Biochemist: What are the two sequences?

Structural biologist: The target is a DNA-binding protein from Acidobacteriota: MNPAADWLKQAERDLAAASDSAANGHHEWAAFQAQQCAEKAVKALVQALHGTVLGHAITEILRGLPTSVPVPATLFDNAYELDKVYVMGCYRNEFASGWPADYFTEKTSRELFAHAKQVLEFCRSQIP

The starting binder is an antibody Fv, numbered sequentially along each chain: VH: QVQLQQSGAELVKPGASVKLSCKASGYTFTKYDIYWVKQRPGQGLEWIGEIFTLSGATNFNEKFKSKATLTVDKSSSTAYMQLSSLTSEDSAVYYCTRYGQYLYWGQGTLVTVSA VL: DIQMTQSPASLSVSVGETVTITCRASENINNLLAWYQQKQGKSPQLLVYAASNLADGVPSRFSGSGSGTQYSLKINSLQSEDFGSYYCQHGYSYPYTFGGGTKLEIK

Structure prediction before any mutation:
Amino acid sequence: MNPAADWLKQAERDLAAASDSAANGHHEWAAFQAQQCAEKAVKALVQALHGTVLGHAITEILRGLPTSVPVPATLFDNAYELDKVYVMGCYRNEFASGWPADYFTEKTSRELFAHAKQVLEFCRSQIP
Amino acid sequence: QVQLQQSGAELVKPGASVKLSCKASGYTFTKYDIYWVKQRPGQGLEWIGEIFTLSGATNFNEKFKSKATLTVDKSSSTAYMQLSSLTSEDSAVYYCTRYGQYLYWGQGTLVTVSA
Amino acid sequence: DIQMTQSPASLSVSVGETVTITCRASENINNLLAWYQQKQGKSPQLLVYAASNLADGVPSRFSGSGSGTQYSLKINSLQSEDFGSYYCQHGYSYPYTFGGGTKLEIK
């Protein structure tokens, strides 16, 4: 069993689904799927480095990596934007008004997709 | 010494299908995506789509979504593109590319659609 | 789709001159831009990735710059082997579109 490869496969499938969701105008689903891609990608990297993932914040997981992993500063910015999607998802059952779809546009889903792909690509590059 | 070795030139009739191959060597095949590019003579470059080599999941330029099918065979480190319902507009050189930190290009496969 | 507007479309220059080719994206692409050189009858080859990083083996007379929507490839002191076609491409969102190309010819 190769848990890192399994996480990467799931991350890749999430990103492909995000692309499909965005193409069909479902930008809230695209945003969620982009966040899931990035979360799974960092889990794969931690697993490949024989670590244990605690929590869901991609930024915190990246900060916890060994200093031998050269995390670019821009990747933290990407992760920060994706972490916002997770927080919004935690509150969606508590809506005062509107669906999550009202909070995500084509522009925001495109930006989140780009962030997620960069996280995925970085994590794959660091896995032996 | 990353290499992408593409299949040879194809001469095909309108309405037929063709399957192009791209054999990768010199790196771990499932670590990098493969994408495909079209170049008509004297014209620019068009991105067709990409395949995640680990999962087999694909992403397409909408223009090519009904034209091209992308697959991989992980055991032979080979990516494939099938082009269907060929017309003269499909006559082009087709490149495979290893996508990642560095981009490597195959040598290209000329497809000629002729009645 | 993000449109990549590349200029000039063609340029006639002499060996030893300095050339700048520009590429404008219709929206921010966060430096996810590559430059390629294609010589007659050959496949494209990577010159610059991530807007400003020179690919291995590319002479230092090539440089990339820019951010946001505006990017440039600069070639100092042109050599005879530099003539050919140049393309930019973004890697920000699908589809990963190319610029229209710049043909660099001997004057």

Biochemist: Where does it sit?

Structural biologist: On a helical surface formed by the target's N-terminal and C-terminal regions, with charged residues including Glu12, Arg110, Lys117 and Arg124. All structures and changes in binding here are computed, not measured.

Biochemist: What does the first trial do, with isoleucine in place of heavy-chain Glu50, lysine in place of heavy-chain Phe52 and phenylalanine in place of heavy-chain Tyr99?

Structural biologist: Glu50 forms a salt bridge with target Lys117, Phe52 rests against target Glu12, and Tyr99 grazes target Lys117 and Glu121. Predicted affinity decreases sharply, and no reliable pose emerges. Losing the bridge may contribute, but the substitutions cannot be separated.

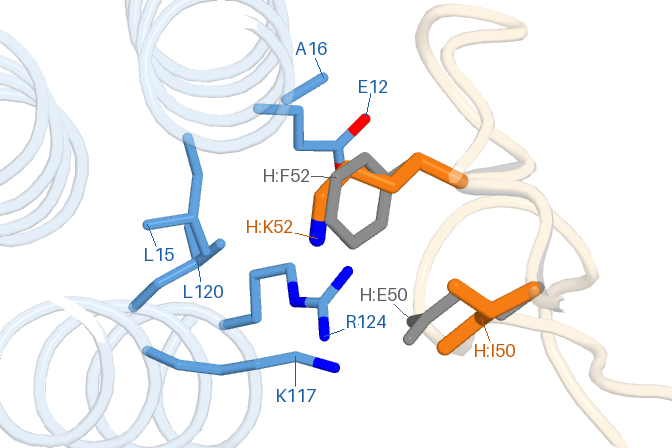
Heavy-chain Lys52 and Ile50 overlaid on the earlier pose near target Glu12 and Lys117, with old side chains gray, new ones orange and target residues blue. Throughout, dashed lines are the polar contacts of just the one model drawn; the text goes by what most predictions agree on, which may be fewer bonds.

Biochemist: And isoleucine in place of heavy-chain Leu103?

Structural biologist: This CDR-H3 leucine has no lasting target contact. Predicted affinity increases, making this variant the incumbent, the best design so far. Isoleucine makes no lasting contact either, but heavy-chain Phe52 now reaches target Leu15, so the effect may be indirect.

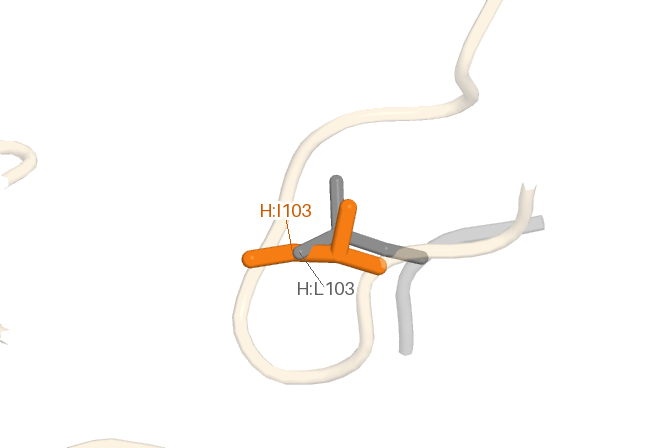
Isoleucine in place of heavy-chain Leu103, with no target residue near enough to draw.

Biochemist: What about aspartate in place of heavy-chain Lys31?

Structural biologist: The lysine lies against target Ser125 and hydrogen-bonds to the backbone of target Ser125 and Ile127. Predicted affinity decreases steeply, with no dependable pose. Backbone carbonyls at a helix end suit a positive hydrogen-bond donor and would probably repel aspartate.

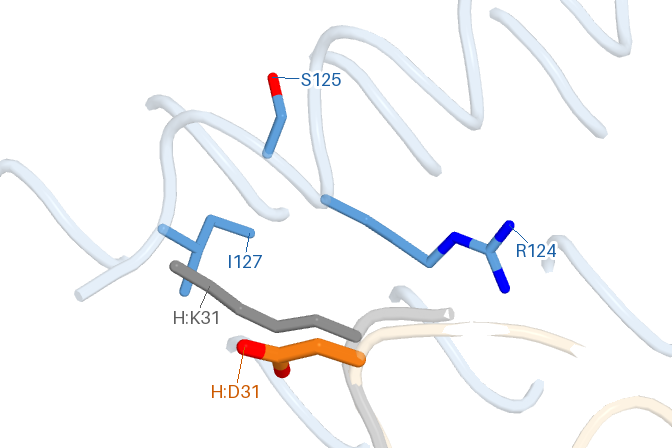
Aspartate in place of heavy-chain Lys31, beside target Arg124, Ser125 and Ile127.

Biochemist: Suppose we put glutamate in place of heavy-chain Asp33, tryptophan in place of heavy-chain Phe52 and aspartate in place of light-chain Tyr96?

Structural biologist: Asp33 bridges to target Lys117 and Arg124, Phe52 contacts target Glu12, Leu15 and Lys117, and Tyr96 hydrogen-bonds to that lysine. There is a large decrease in predicted affinity, and the pose is uncertain. Larger side chains might crowd the centre, though no single substitution can be blamed.

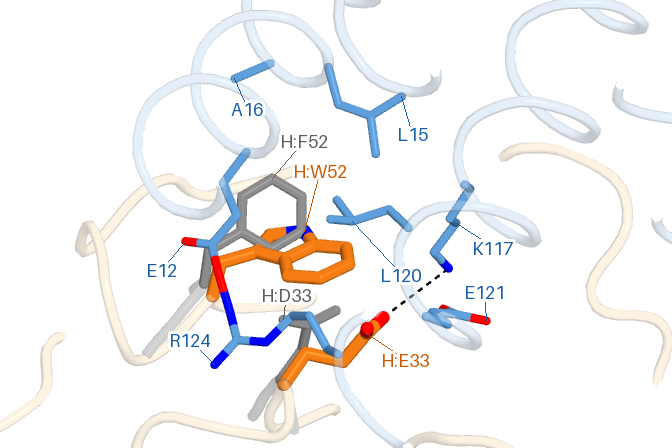
Heavy-chain Trp52 and Glu33 near target Glu12, Leu15, Lys117 and Arg124.

Biochemist: How about leucine in place of heavy-chain Tyr32, with glutamine in place of both heavy-chain Ser55 and light-chain Ser93?

Structural biologist: Tyr32 has no stable target contact, Ser55 nestles against target Lys9 and hydrogen-bonds with target Glu12 and Arg13, and Ser93 brushes target Arg110. Predicted affinity decreases greatly. Without a trustworthy pose, I can only suspect that glutamine overfills the snug space at heavy-chain 55.

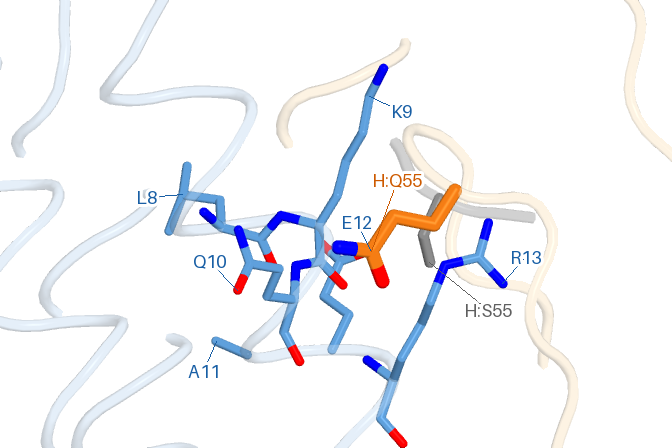
Glutamine in place of heavy-chain Ser55, overlaid on the earlier pose near target Lys9, Glu12 and Arg13.

Biochemist: And aspartate in place of light-chain Ser93, alone?

Structural biologist: The serine only skims target Arg110. Predicted affinity decreases. Aspartate does form a salt bridge with that arginine, but heavy-chain Phe52 loses target Leu15 and heavy-chain Asn59 loses target Ala16. An exposed ion pair may not repay the lost packing.

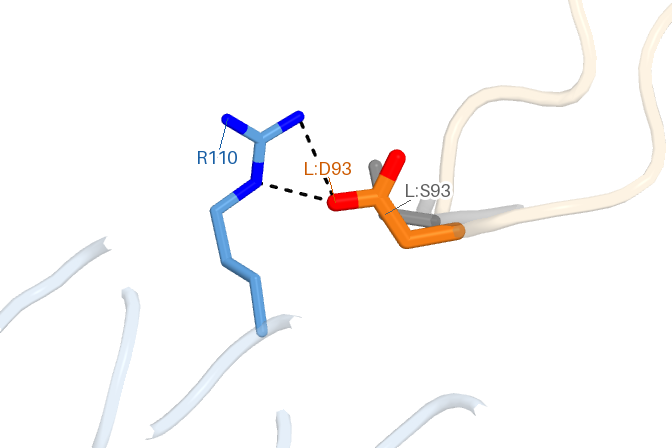
Aspartate in place of light-chain Ser93, beside target Arg110.

Biochemist: What happens with proline in place of heavy-chain Glu50?

Structural biologist: That is the glutamate paired with target Lys117. Predicted affinity decreases heavily, leaving no credible pose. Proline removes the charge and may also distort the backbone.

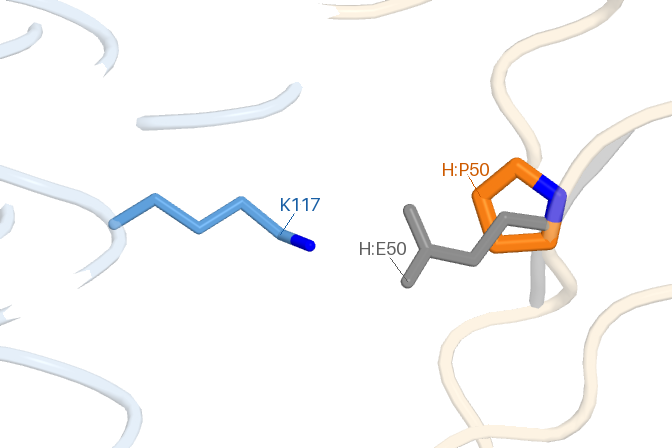
Proline in place of heavy-chain Glu50, overlaid on the earlier pose near target Lys117.

Biochemist: And phenylalanine in place of light-chain Ser93?

Structural biologist: Again we start from slight contact with target Arg110. Predicted affinity increases, and this becomes the incumbent. The ring lies against target Ser19, Ala22, Arg110 and Phe113, probably burying surface that serine and aspartate cannot cover. Light-chain Tyr96 also settles against target Lys117, while heavy-chain Phe52 lets go of target Leu15 and Lys117.

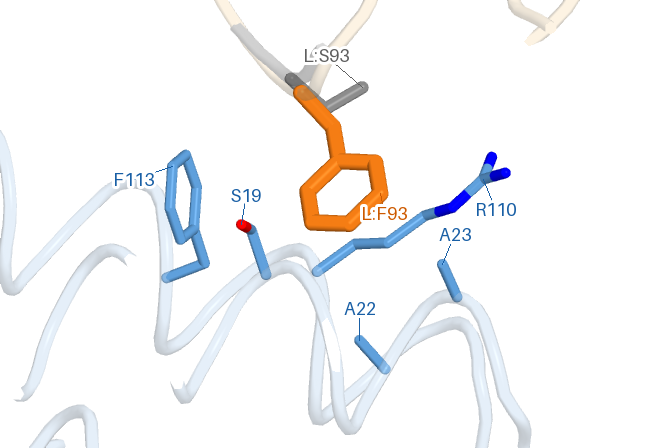
Phenylalanine in place of light-chain Ser93, among target Ser19, Ala22, Arg110 and Phe113.

Biochemist: What of valine in place of heavy-chain Ala57, isoleucine in place of heavy-chain Tyr102 and phenylalanine in place of light-chain Tyr92?

Structural biologist: Ala57 grazes target Ala16, Tyr102 has no lasting contact, and Tyr92 covers target Arg110, Glu111 and Ala114. Predicted affinity increases, so all three join the incumbent. Phe92 keeps the same partners, Val57 lightly meets target Glu12, Arg13 and Ala16, and Ile102 stays clear. Heavy-chain Lys31 gains a backbone hydrogen bond to target Arg124, while heavy-chain Asp33 loses its bridge to target Lys117. The contacts do not single out a cause.

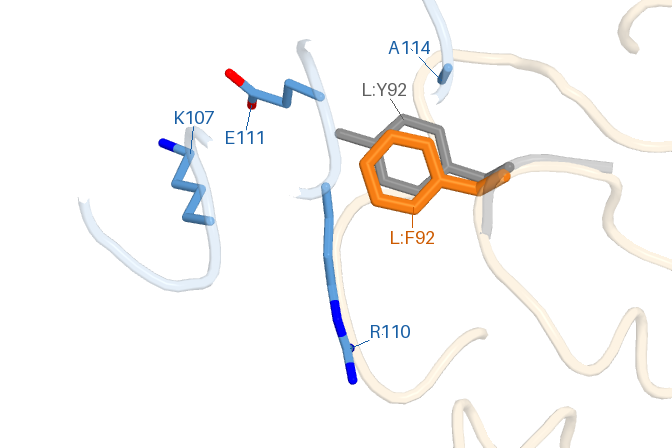
Phenylalanine in place of light-chain Tyr92, near target Arg110, Glu111 and Ala114.

Biochemist: Then arginine in place of heavy-chain Lys31, phenylalanine in place of heavy-chain Leu54 and proline in place of light-chain Glu27?

Structural biologist: Lys31 holds the target's Arg124, Ser125 and Ile127, Leu54 leans on target Leu8 and Lys9, and Glu27 pairs with target Arg110. Predicted affinity is essentially unchanged, so the incumbent stays. Arginine keeps the lysine's partners, Phe54 also reaches target Ala5 and Glu12, and proline gives up the salt bridge. Gains and losses may cancel, or each may be small.

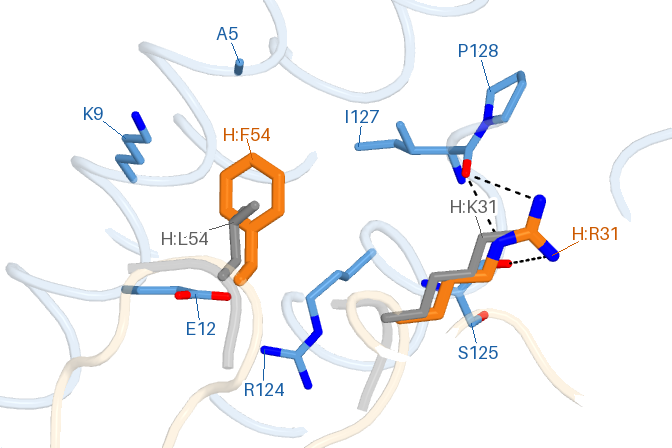
Heavy-chain Phe54 and Arg31 near target Ala5, Lys9, Glu12, Ser125 and Ile127.

Biochemist: Within the light chain, what about leucine in place of Glu27, arginine in place of Phe92 and threonine in place of Phe93?

Structural biologist: The glutamate bridges to target Arg110, and the rings span the patch from target Ser19 to Ala114. Predicted affinity decreases drastically, and the pose is unresolved. Removing both rings and adding positive charge beside target Arg110 are plausible causes, neither tested alone.

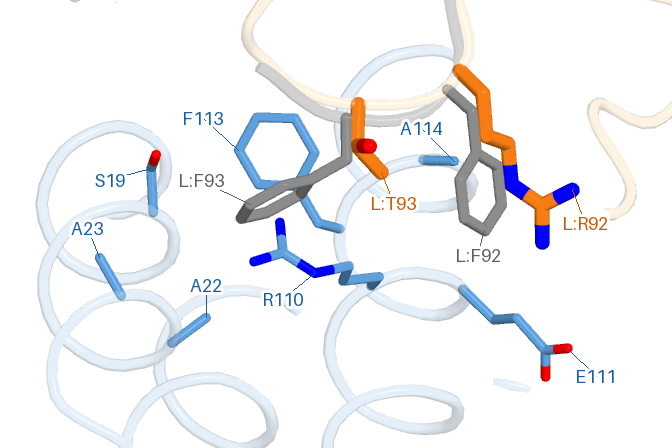
Light-chain Arg92 and Thr93 near target Ser19, Arg110, Phe113 and Ala114.

Biochemist: And just glutamine in place of light-chain Glu27?

Structural biologist: Its partner is still target Arg110. Predicted affinity holds about level, and the incumbent remains. A hydrogen bond replaces the salt bridge, suggesting the charge matters little here.

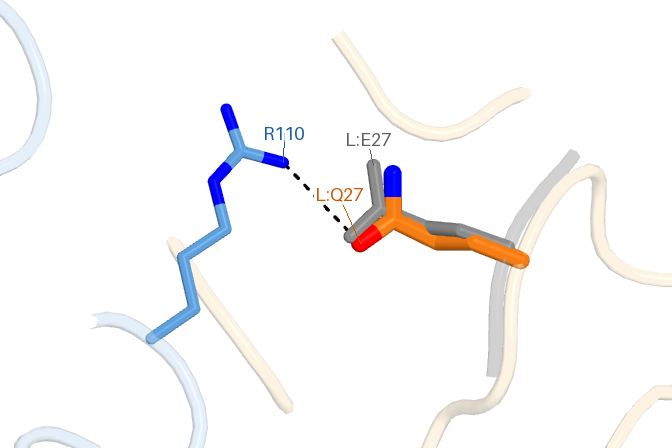
Glutamine in place of light-chain Glu27, beside target Arg110.

Biochemist: How does isoleucine in place of heavy-chain Phe52 fare?

Structural biologist: The ring rests on target Glu12. Predicted affinity decreases by a wide margin. Isoleucine still touches that glutamate, but heavy-chain Ser55 loses target Lys9 and light-chain Tyr94 loses target Lys117, although heavy-chain Asp33 regains its bridge there. Phenylalanine's particular size and flat shape may seat the neighbouring loops.

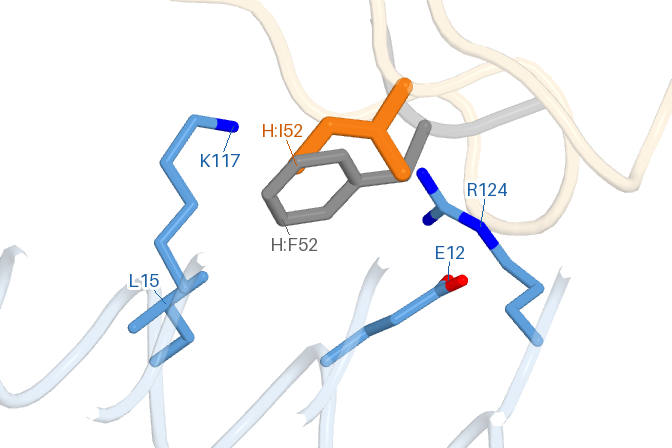
Isoleucine in place of heavy-chain Phe52, near target Glu12, Leu15, Lys117 and Arg124.

Biochemist: And asparagine in place of heavy-chain Glu50?

Structural biologist: The glutamate still pairs with target Lys117. A large decrease in predicted affinity follows. Asparagine makes no lasting contact, and the binder shifts: heavy-chain Phe52 meets target Arg124, and heavy-chain Lys31 loses its hydrogen bonds. Together with the isoleucine and proline variants, this suggests the bridge anchors the pose.

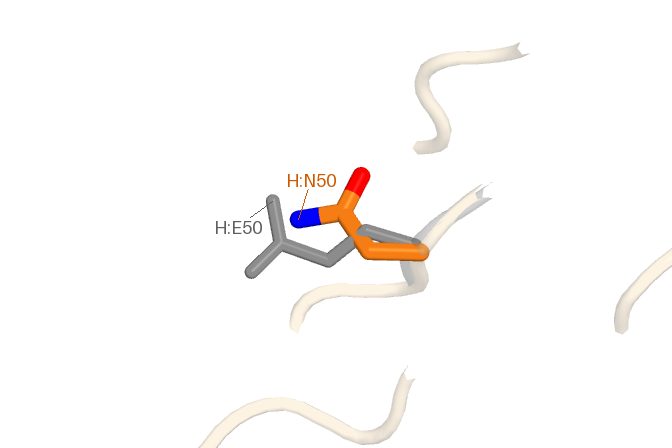
Asparagine in place of heavy-chain Glu50, with the old binder overlaid on the new pose and no target residue near enough to draw.

Biochemist: What about serine in place of heavy-chain Thr30?

Structural biologist: Threonine just brushes target Arg124. Predicted affinity stays much the same, and the incumbent stands. Serine makes the same glancing contact, so the methyl group seems dispensable.

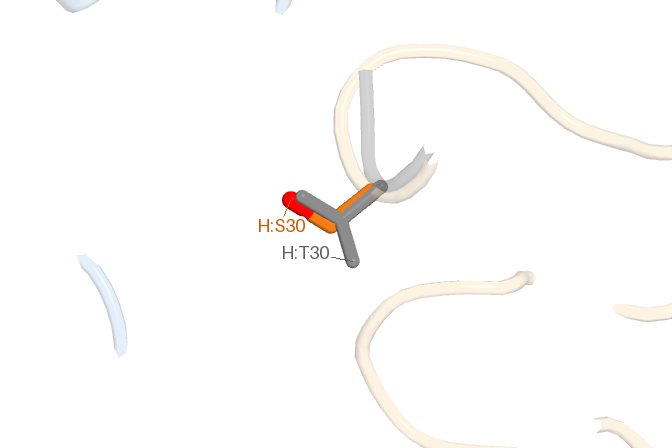
Serine in place of heavy-chain Thr30, with no target residue near enough to draw.

Biochemist: Which design is best overall?

Structural biologist: The one from the ninth trial, carrying heavy-chain Val57, Ile102 and Ile103 and light-chain Phe92 and Phe93. Its modelled interface is confident, and its predicted affinity is far above the start: VH: QVQLQQSGAELVKPGASVKLSCKASGYTFTKYDIYWVKQRPGQGLEWIGEIFTLSGVTNFNEKFKSKATLTVDKSSSTAYMQLSSLTSEDSAVYYCTRYGQIIYWGQGTLVTVSA VL: DIQMTQSPASLSVSVGETVTITCRASENINNLLAWYQQKQGKSPQLLVYAASNLADGVPSRFSGSGSGTQYSLKINSLQSEDFGSYYCQHGFFYPYTFGGGTKLEIK

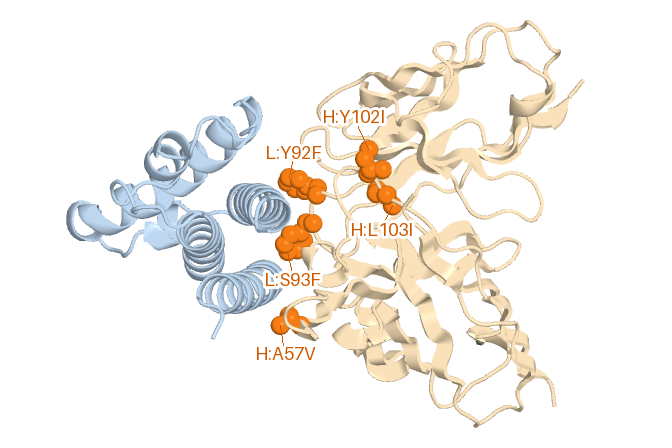
The final complex, with the target pale blue, the binder pale orange and side chains that differ from the start as orange spheres.

Biochemist: So what does this target want?

Structural biologist: The predictions favor glutamate at heavy-chain 50 for target Lys117, phenylalanine at heavy-chain 52 against target Glu12, and a long positive side chain at heavy-chain 31 for the target's C-terminal backbone. They favor aromatic cover from light-chain 92 and especially 93 over the patch around target Arg110 and Phe113. Heavy-chain Asp33 and Ser55 and light-chain Tyr96 look worth keeping for their polar contacts, though they were changed only in combination. Light-chain 27 and heavy-chain 30 tolerate conservative substitutions. The predictions argue against neutralizing heavy-chain 50, removing the ring at heavy-chain 52, or placing aspartate at heavy-chain 31 or light-chain 93, even where it adds a salt bridge.